# Side-chain changes in a nanobody modelled against a metallo-beta-lactamase domain

The surface covered by the nanobody (VHH) is made mostly of loops, in which glycines and prolines lie among aromatic and charged side chains. It belongs to a metallo-beta-lactamase domain-containing protein from an Opitutae bacterium. All structures and outcomes described here are model predictions, plausible but untested by experiment.

Target sequence: MDFQPIQITQWVSDKDKLDLFGREVDVLHVPGHCPGNVAFHVPSEGWCFVGDAIFAGSIGRTDLPGGDFATLEKSIKEKLYTLPPATSLHPGHGPDTTVEREMATNPFVPA

Starting nanobody: QVQLQESGGGLVQAGGSLRLSCAASGNTDSIYAMGWYRQAPGKEREFVAAINRDGNIAYADSVKGRFTISRDNAKNTVYLQMNSLKPEDTAVYYCASNGQYYWGQGTQVTVSS

Predicted structure:
Amino acid sequence: MDFQPIQITQWVSDKDKLDLFGREVDVLHVPGHCPGNVAFHVPSEGWCFVGDAIFAGSIGRTDLPGGDFATLEKSIKEKLYTLPPATSLHPGHGPDTTVEREMATNPFVPA
Amino acid sequence: QVQLQESGGGLVQAGGSLRLSCAASGNTDSIYAMGWYRQAPGKEREFVAAINRDGNIAYADSVKGRFTISRDNAKNTVYLQMNSLKPEDTAVYYCASNGQYYWGQGTQVTVSS
């Protein structure tokens, strides 16, 4: 069975839902690294592409213009830590992780 | 690209102290957070301590009160002062940055009873 890569071909906002090869994609606004930062949650697969919002054991930068630690902390707790616990988090850098692993172990934003 | 170079590991008696250093080089403007992880034989790599440019610091419960992480931003260097060392602290200690994206090669810490 050949697996085809997922391609995203349209601009999205926080309230948008996308259809990607028959998969619903929820757009989550997760500001704090930058004001317009977004994540893409694919509920049918248990995936969430989180960019630079959260990393395995860390978080995105908040010390650049437009960044704010308290805002990012709120975004992670309210938008990411509320996803199903087994959801895979796919960061822009570093290894994949899960919601439950980061809730239990992330030193900068504990659950 | 960022390179991380650990130093300061070695053999020490229980109750003793060591100070680890991790110097970062290359595109260091991209580094926001640095930290230490450790891996004992047959175990998963586990978190030890981390610090970011906002001054937020975190420690694993097993090292709180004994280990102190600090950062010299001018030298792009992070230090781990390890006091009251125990045999269970024996591990390879790895420096890491930005969500474990960059890793050093590791430095051995061995604590003898």
């Amino acid at each position: 069975m050949d697996f085809q890569p997922i391609q995203i071909t349209q601009w999205v906002s926080d309230k948008d839902k996308l259809d990607l090869f028959g998969r619903e994609v929820d757009v989550l606004h997760v500001p704090g690294h930058c004001p317009g930062n977004v994540a893409f949650h694919v509920p049918s697969e248990g995936w969430c592409f989180v960019g630079d919002a959260i990393f395995a054991g860390s978080i995105g930068r908040t010390d650049l213009p437009g960044g704010d630690f308290a805002t990012l902390e709120k975004s992670i707790k309210e938008k990411l830590y509320t996803l199903p616990p087994a959801t895979s988090l796919h960061p822009g850098h570093g290894p994949d992780t899960t919601v439950e692993r980061e809730m239990a172990t992330n030193p900068f934003v504990p659950a | 690209q960022v390179q991380l170079q650990e130093s300061g590991g070695g053999l020490v008696q229980a109750g003793g102290s060591l100070r680890l250093s991790c110097a970062a080089s290359g595109n260091t403007d991209s580094i926001y957070a640095m930290g230490w992880y450790r891996q004992a034989p047959g175990k998963e790599r586990e978190f030890v301590a981390a610090i970011n440019r906002d001054g937020n610091i975190a420690y694993a419960d097993s090292v709180k009160g004994r280990f102190t992480i600090s950062r010299d931003n001018a030298k792009n260097t992070v230090y781990l002062q390890m006091n009251s060392l125990k045999p269970e602290d024996t591990a390879v200690y790895y420096c890491a940055s930005n969500g474990q994206y960059y890793w050093g090669q590791g430095t051995q810490v061995t604590v003898s009873s």

Residues are numbered sequentially along each chain, without an antibody numbering scheme. Each variant was built on and compared with the working design, the best one up to that point.

## A50I

Ala50, in the binder's CDR2, rested against target Phe108. Its replacement with isoleucine was predicted to impair binding. The model could not place the variant reliably, perhaps because a larger side chain did not fit so near the phenyl ring.

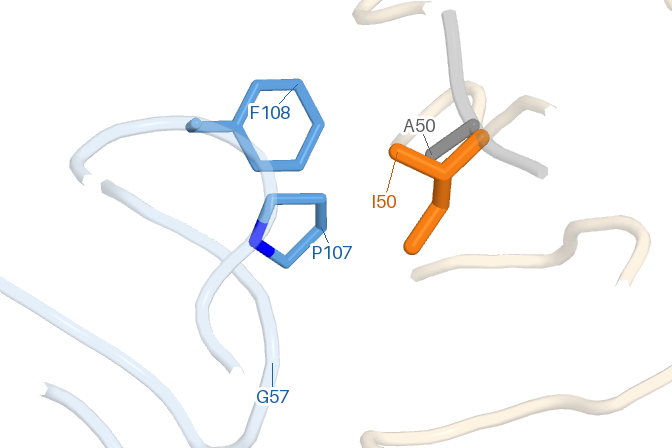
A50I near target Gly57, Pro107 and Phe108, with the old side chain in gray, the new one in orange and target residues in blue. The close-ups each come from a single predicted structure, whose polar contacts are dashed; the text counts only contacts that most of the models share.

## N52V

Asn52 of CDR2, also in contact with target Phe108, was changed to valine. The variant scored below the working design and had no dependable binding mode. Although valine is more hydrophobic, its branched shape may have suited this spot less well than the flat amide.

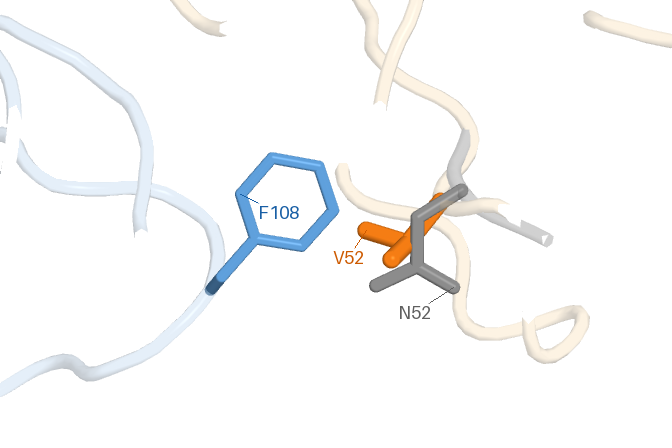
N52V beside target Phe108, with the variant superposed on the earlier pose.

## Y101L

Leucine replaced CDR3 Tyr101, which lay against target His93. This change came out behind in the prediction, and the complex became uncertain. A flat ring probably made a better partner for histidine than an aliphatic side chain did.

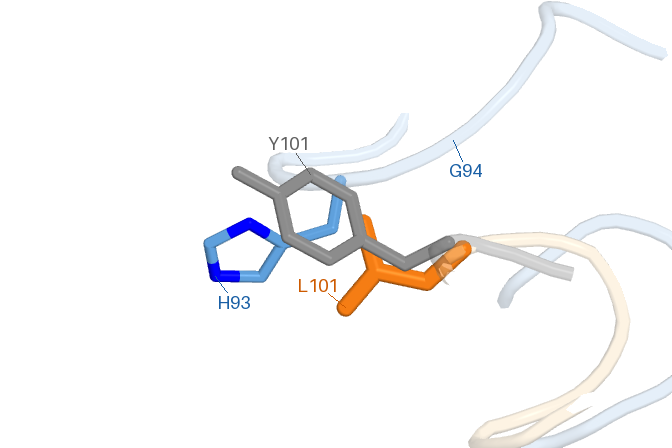
Y101L with target His93 and Gly94, the variant overlaid on the earlier pose.

## A33S and I51W

Ala33 in CDR1, which contacted target Phe108, became serine, while Ile51 in CDR2, which only grazed that ring, became tryptophan. Together they were predicted to improve binding and entered the working design. Ser33 kept the Phe108 contact and added a hydrogen bond to target Ser58, whereas Trp51 remained peripheral. The new bond offered a plausible explanation, but neither change was tested alone.

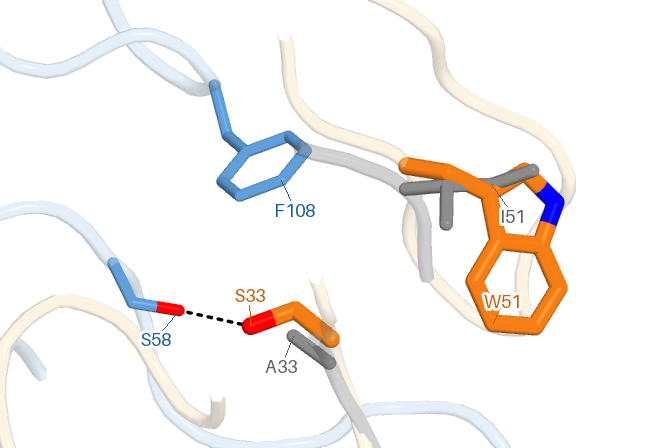
A33S and I51W with target Ser58 and Phe108.

## Y32E and N52V

Tyr32 of CDR1 lay along target Gly60, Arg61 and Asp63 and hydrogen-bonded to Thr62. It was changed to glutamate, and Asn52, next to target Phe108, again became valine. The pair scored far below the working design, and no reliable complex emerged. Losing the ring and bringing a negative charge near Asp63 may have contributed, although N52V had already been unfavorable alone.

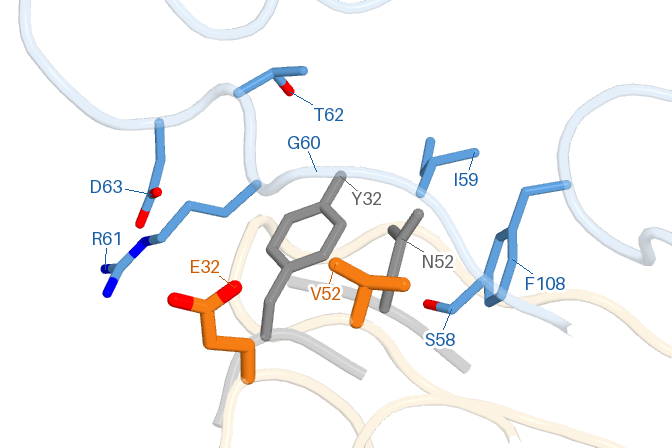
Y32E and N52V with target Ser58 through Asp63 and Phe108.

## Y32F

Phenylalanine removed only the hydroxyl from binder Tyr32, the partner of target Gly60 through Asp63. The prediction put this variant behind. Phe32 contacted target Phe55 instead of that loop, suggesting that the hydroxyl had helped hold the ring in place.

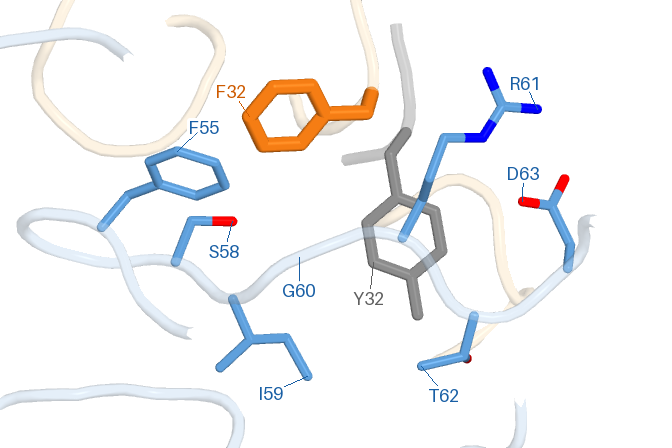
Y32F with target Phe55 and Ser58 through Asp63.

## G99K

Gly99 in CDR3, at the edge of contact with target Ala56, Gly57 and Ser58, was changed to lysine. Binding was predicted to be greatly impaired, and the binder's position was unresolved. There may have been no room for a side chain, or CDR3 may have needed a backbone conformation favored by glycine.

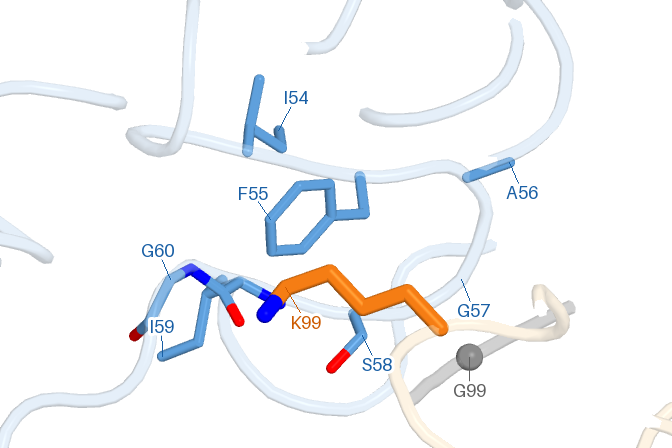
G99K beside target Ile54 through Gly60, with the variant superposed on the earlier pose.

## N98H

Histidine replaced CDR3 Asn98, which brushed target Ala56 and Ser58. The variant came out ahead in the prediction and became the working design. His98 itself only skimmed target His93, but binder Ala50 now reached target Pro107 and binder Gln100 reached target Pro95. The benefit may therefore have been indirect, through a better seating of the loops.

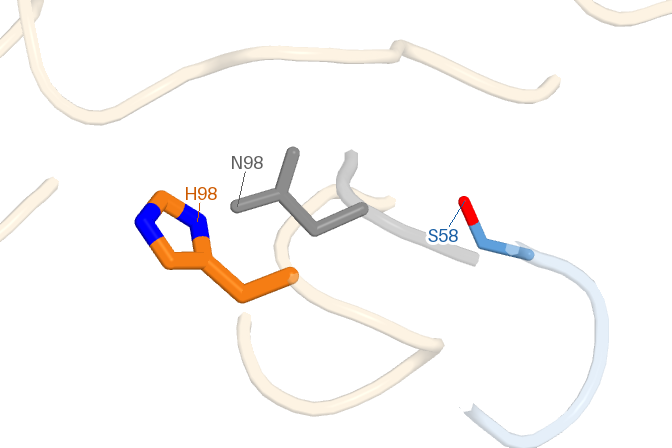
N98H near target Ser58.

## Y32L

Binder Tyr32, by now touching target Ile59 as well as Gly60 through Asp63, was changed to leucine. This scored below the working design. The binder shifted, placing Leu32 against target Phe55 and His93. Binder Asn52, Asp54 and Ala58 found new contacts, but Ser33 lost target Ser58 and Phe108, and the binder's Asp29 backbone lost a hydrogen bond to target Arg61. Hydrophobic bulk alone apparently could not preserve the arrangement.

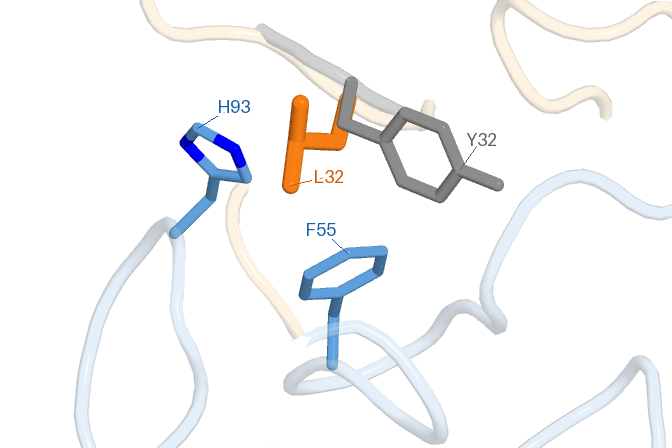
Y32L with target Phe55 and His93, the old binder superposed on the new pose.

## Y32T and Y101E

Threonine replaced binder Tyr32 on the target's Ile59 to Asp63 loop, and glutamate replaced binder Tyr101, then against target Gly94. The combination fell far behind in the prediction. In a shifted pose, Thr32 had no consistent partner, while binder Glu101 formed a salt bridge with target Arg101. Binder Asn52 and Asp54 gained contacts as Asp29 and Ser33 lost theirs. The salt bridge seemingly could not offset the removal of both aromatic rings.

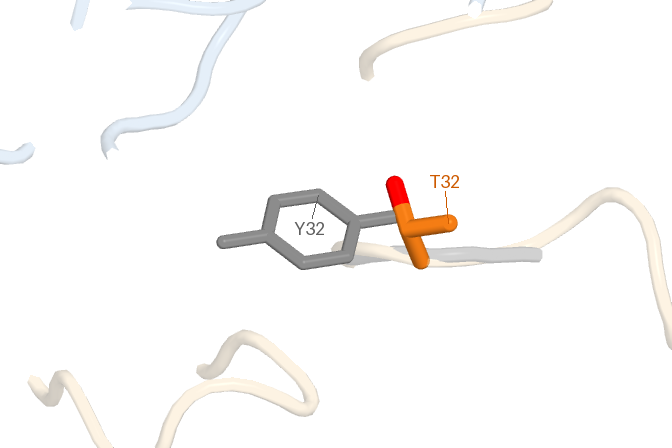
Y32T with the old binder overlaid on the new pose and no target residue near enough to draw.

## Q100F

Gln100 in CDR3, which touched target Ala56 and Pro95, became phenylalanine. A large impairment of binding was predicted, with no trustworthy placement of the binder. A rigid, nonpolar ring may have fitted poorly where a flexible, polar side chain had lain.

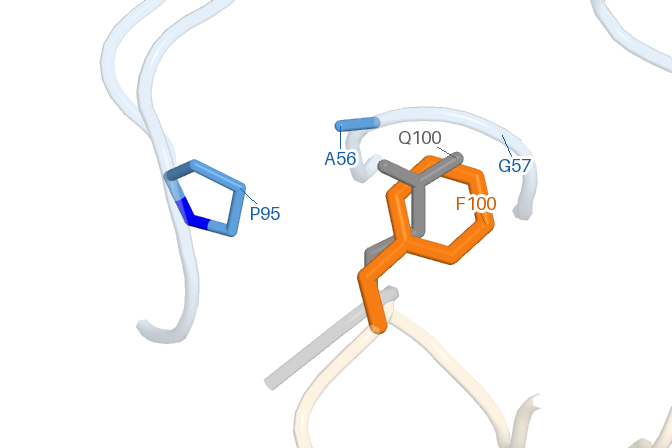
Q100F with target Ala56, Gly57 and Pro95.

## S33R

Arginine was substituted for binder Ser33, which hydrogen-bonded to target Ser58 and contacted Phe108. The variant scored well below the working design and lacked a settled pose. A site that had accepted alanine and serine was probably too confined for arginine.

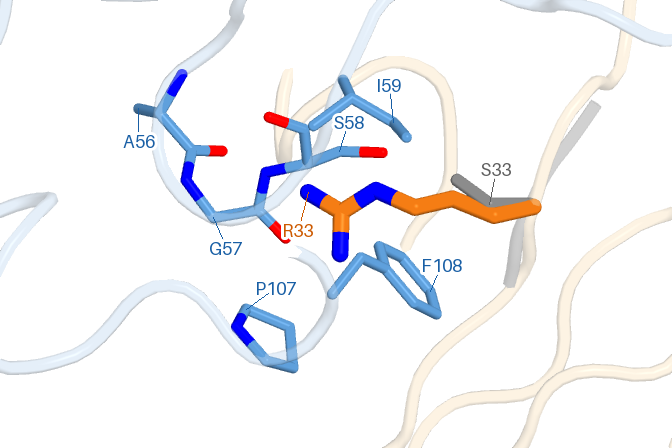
S33R near target Ala56 through Ile59, Pro107 and Phe108, with the variant overlaid on the earlier pose.

## I31P and A58G

Ile31 in CDR1, marginally touching target Arg61, became proline, and Ala58 in CDR2, against target Pro107, became glycine. The pair came out far behind in the prediction, leaving the binding mode undefined. Proline may have distorted CDR1, and glycine removed a methyl group from the interface, but their effects could not be separated.

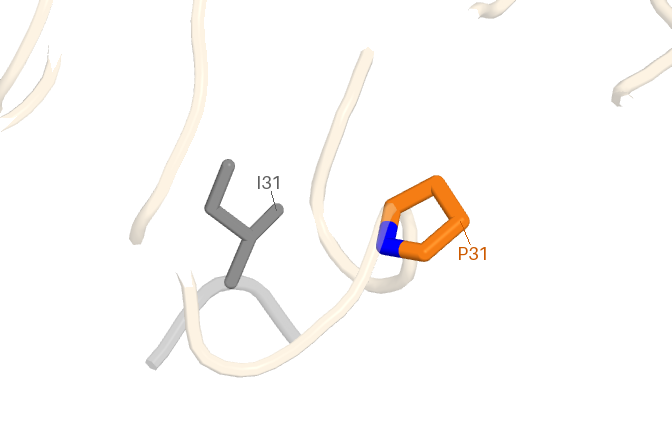
I31P with the variant superposed on the earlier pose and no target residue within drawing range.

## D54W

Asp54 of CDR2, hydrogen-bonded to target Thr62, was changed to tryptophan. The variant scored about level with the working design and was not retained. The binder moved so that Trp54 met target Phe55, Ile59 and Arg61. Binder Tyr32 left target Gly60 and Arg61 for Phe55, Ala56 and Ser58, and binder Asp29 lost its backbone hydrogen bond. Gains and losses appeared to cancel.

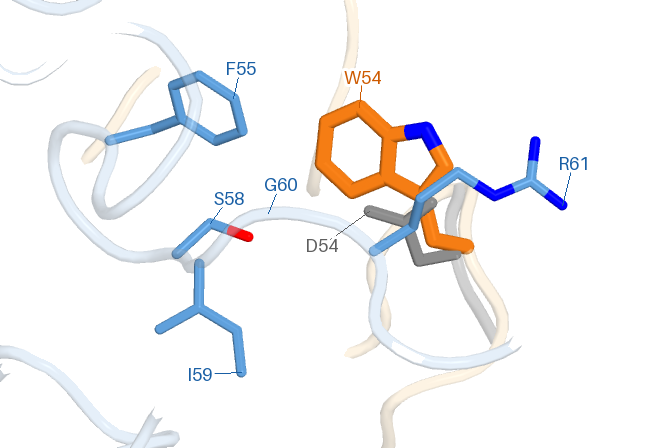
D54W with target Phe55 and Ser58 through Arg61, the old binder superposed on the new pose.

## S30R and R53Y

Ser30 in CDR1, just within reach of target Arg61, became arginine. Arg53 in CDR2, which touched target Asp63 and sat near the like-charged Arg61, became tyrosine. These changes were predicted to impair binding severely, and no convincing complex was found. Arg30 may have introduced fresh repulsion, or Tyr53 may have forfeited an attraction to Asp63.

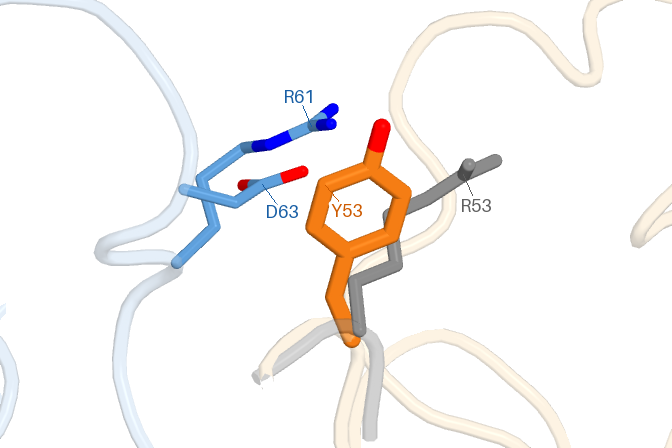
R53Y with target Arg61 and Asp63, the variant overlaid on the earlier pose.

## D54L and Q100L

Leucines replaced binder Asp54, bonded to target Thr62, and binder Gln100, adjoining target Ala56 and Pro95. The result scored far below the working design and could not be positioned with confidence. Position 54 had tolerated tryptophan, whereas position 100 had not tolerated phenylalanine, which cast suspicion on Q100L without isolating it.

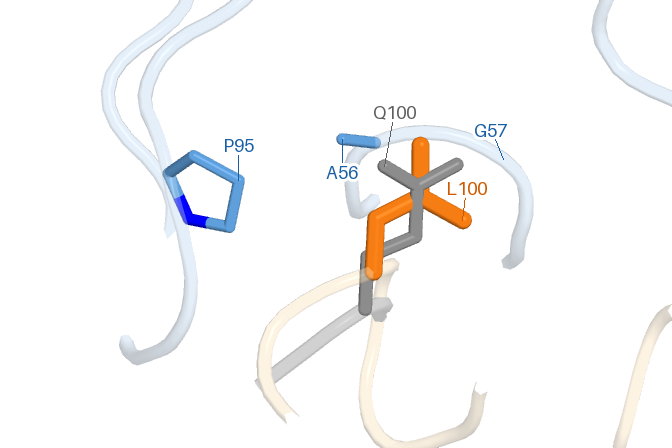
Q100L with target Ala56, Gly57 and Pro95.

## N56Y

Asn56 in CDR2, touching target Phe69 and Phe108, was changed to tyrosine. Predicted binding improved, and the change joined the working design. Tyr56 lay against Phe69 alone, while binder Gln100 exchanged target Pro95 for Gly57. An aromatic ring probably complemented this helix-borne phenylalanine better than the small amide had.

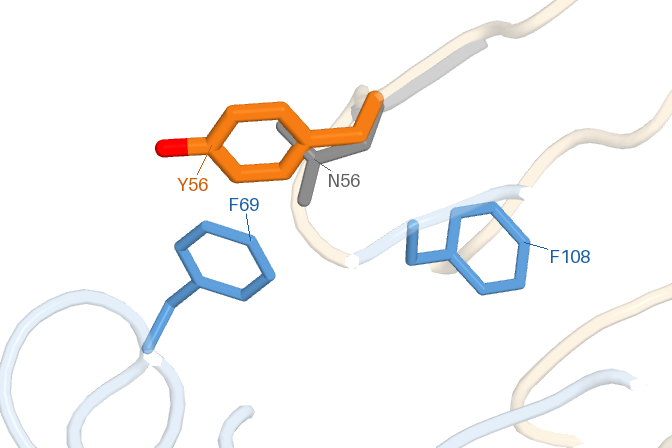
N56Y with target Phe69 and Phe108.

## A50L

Leucine replaced binder Ala50, now in contact with both target Pro107 and Phe108. The prediction placed this variant far behind, without a credible pose. As with isoleucine, the likely cause was crowding.

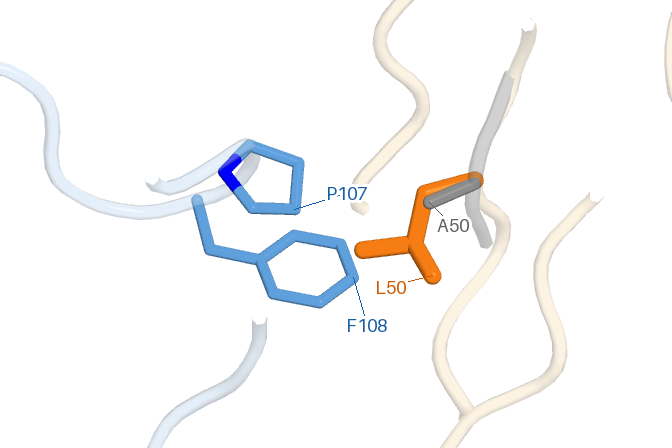
A50L beside target Pro107 and Phe108, with the variant superposed on the earlier pose.

## G99A

A methyl group was added at binder Gly99, which lightly touched target Ala56 through Ser58. The variant scored far below the working design. Ala99 met target Phe55 and His93, and binder His98 also reached Phe55. However, binder Tyr32 lost target Ile59, and binder Gln100 lost target Gly57 and a backbone hydrogen bond with Ala56. Together with G99K, this suggested that even a small side chain disturbed the fit of CDR3.

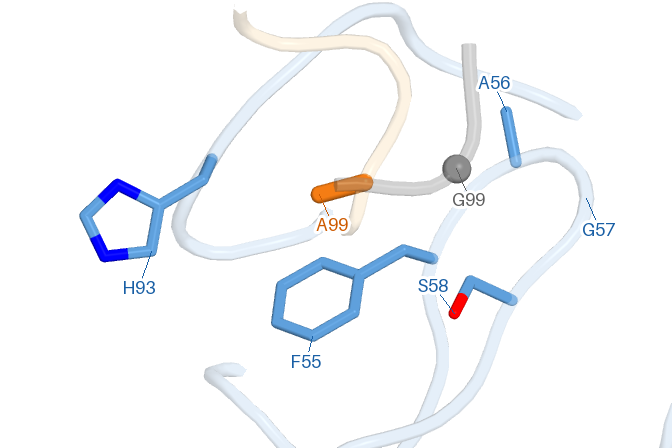
G99A with target Phe55 through Ser58 and His93.

## The resulting design and the target's preferences

The best design carried A33S, I51W, N56Y and N98H. It came out far ahead of the starting nanobody in the prediction, with an interface modelled at moderate confidence.

Final nanobody: QVQLQESGGGLVQAGGSLRLSCAASGNTDSIYSMGWYRQAPGKEREFVAAWNRDGYIAYADSVKGRFTISRDNAKNTVYLQMNSLKPEDTAVYYCASHGQYYWGQGTQVTVSS

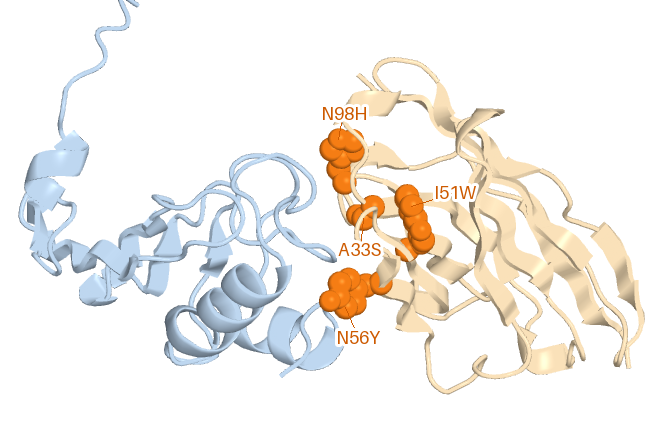
The whole final complex, with the target in pale blue, the binder in pale orange and side chains that differ from the start as orange spheres.

Along the target's Ile59 to Asp63 loop, the predictions favored tyrosine at binder position 32, supplying both a ring and a hydrogen bond to Thr62. The binder's Asp29 backbone, Arg53 and Asp54 supported this region, although position 54 also accepted tryptophan in a different pose. Around target Pro107 and Phe108, which binder Phe47 and Ala58 helped cover, the predictions favored small residues at binder positions 33 and 50 and asparagine over valine at 52. Ser33 also reached target Ser58, and target Phe69 was better matched by tyrosine at binder position 56.

In CDR3, the preferred arrangement was histidine at 98, glycine at 99, glutamine at 100 against target Ala56 and Gly57, and tyrosine at 101 across target His93 through Pro95. The changes to avoid, according to the predictions, were replacing Tyr32 or Tyr101, adding bulk at 33 or 50, putting a side chain at 99 and placing a large hydrophobic residue at 100.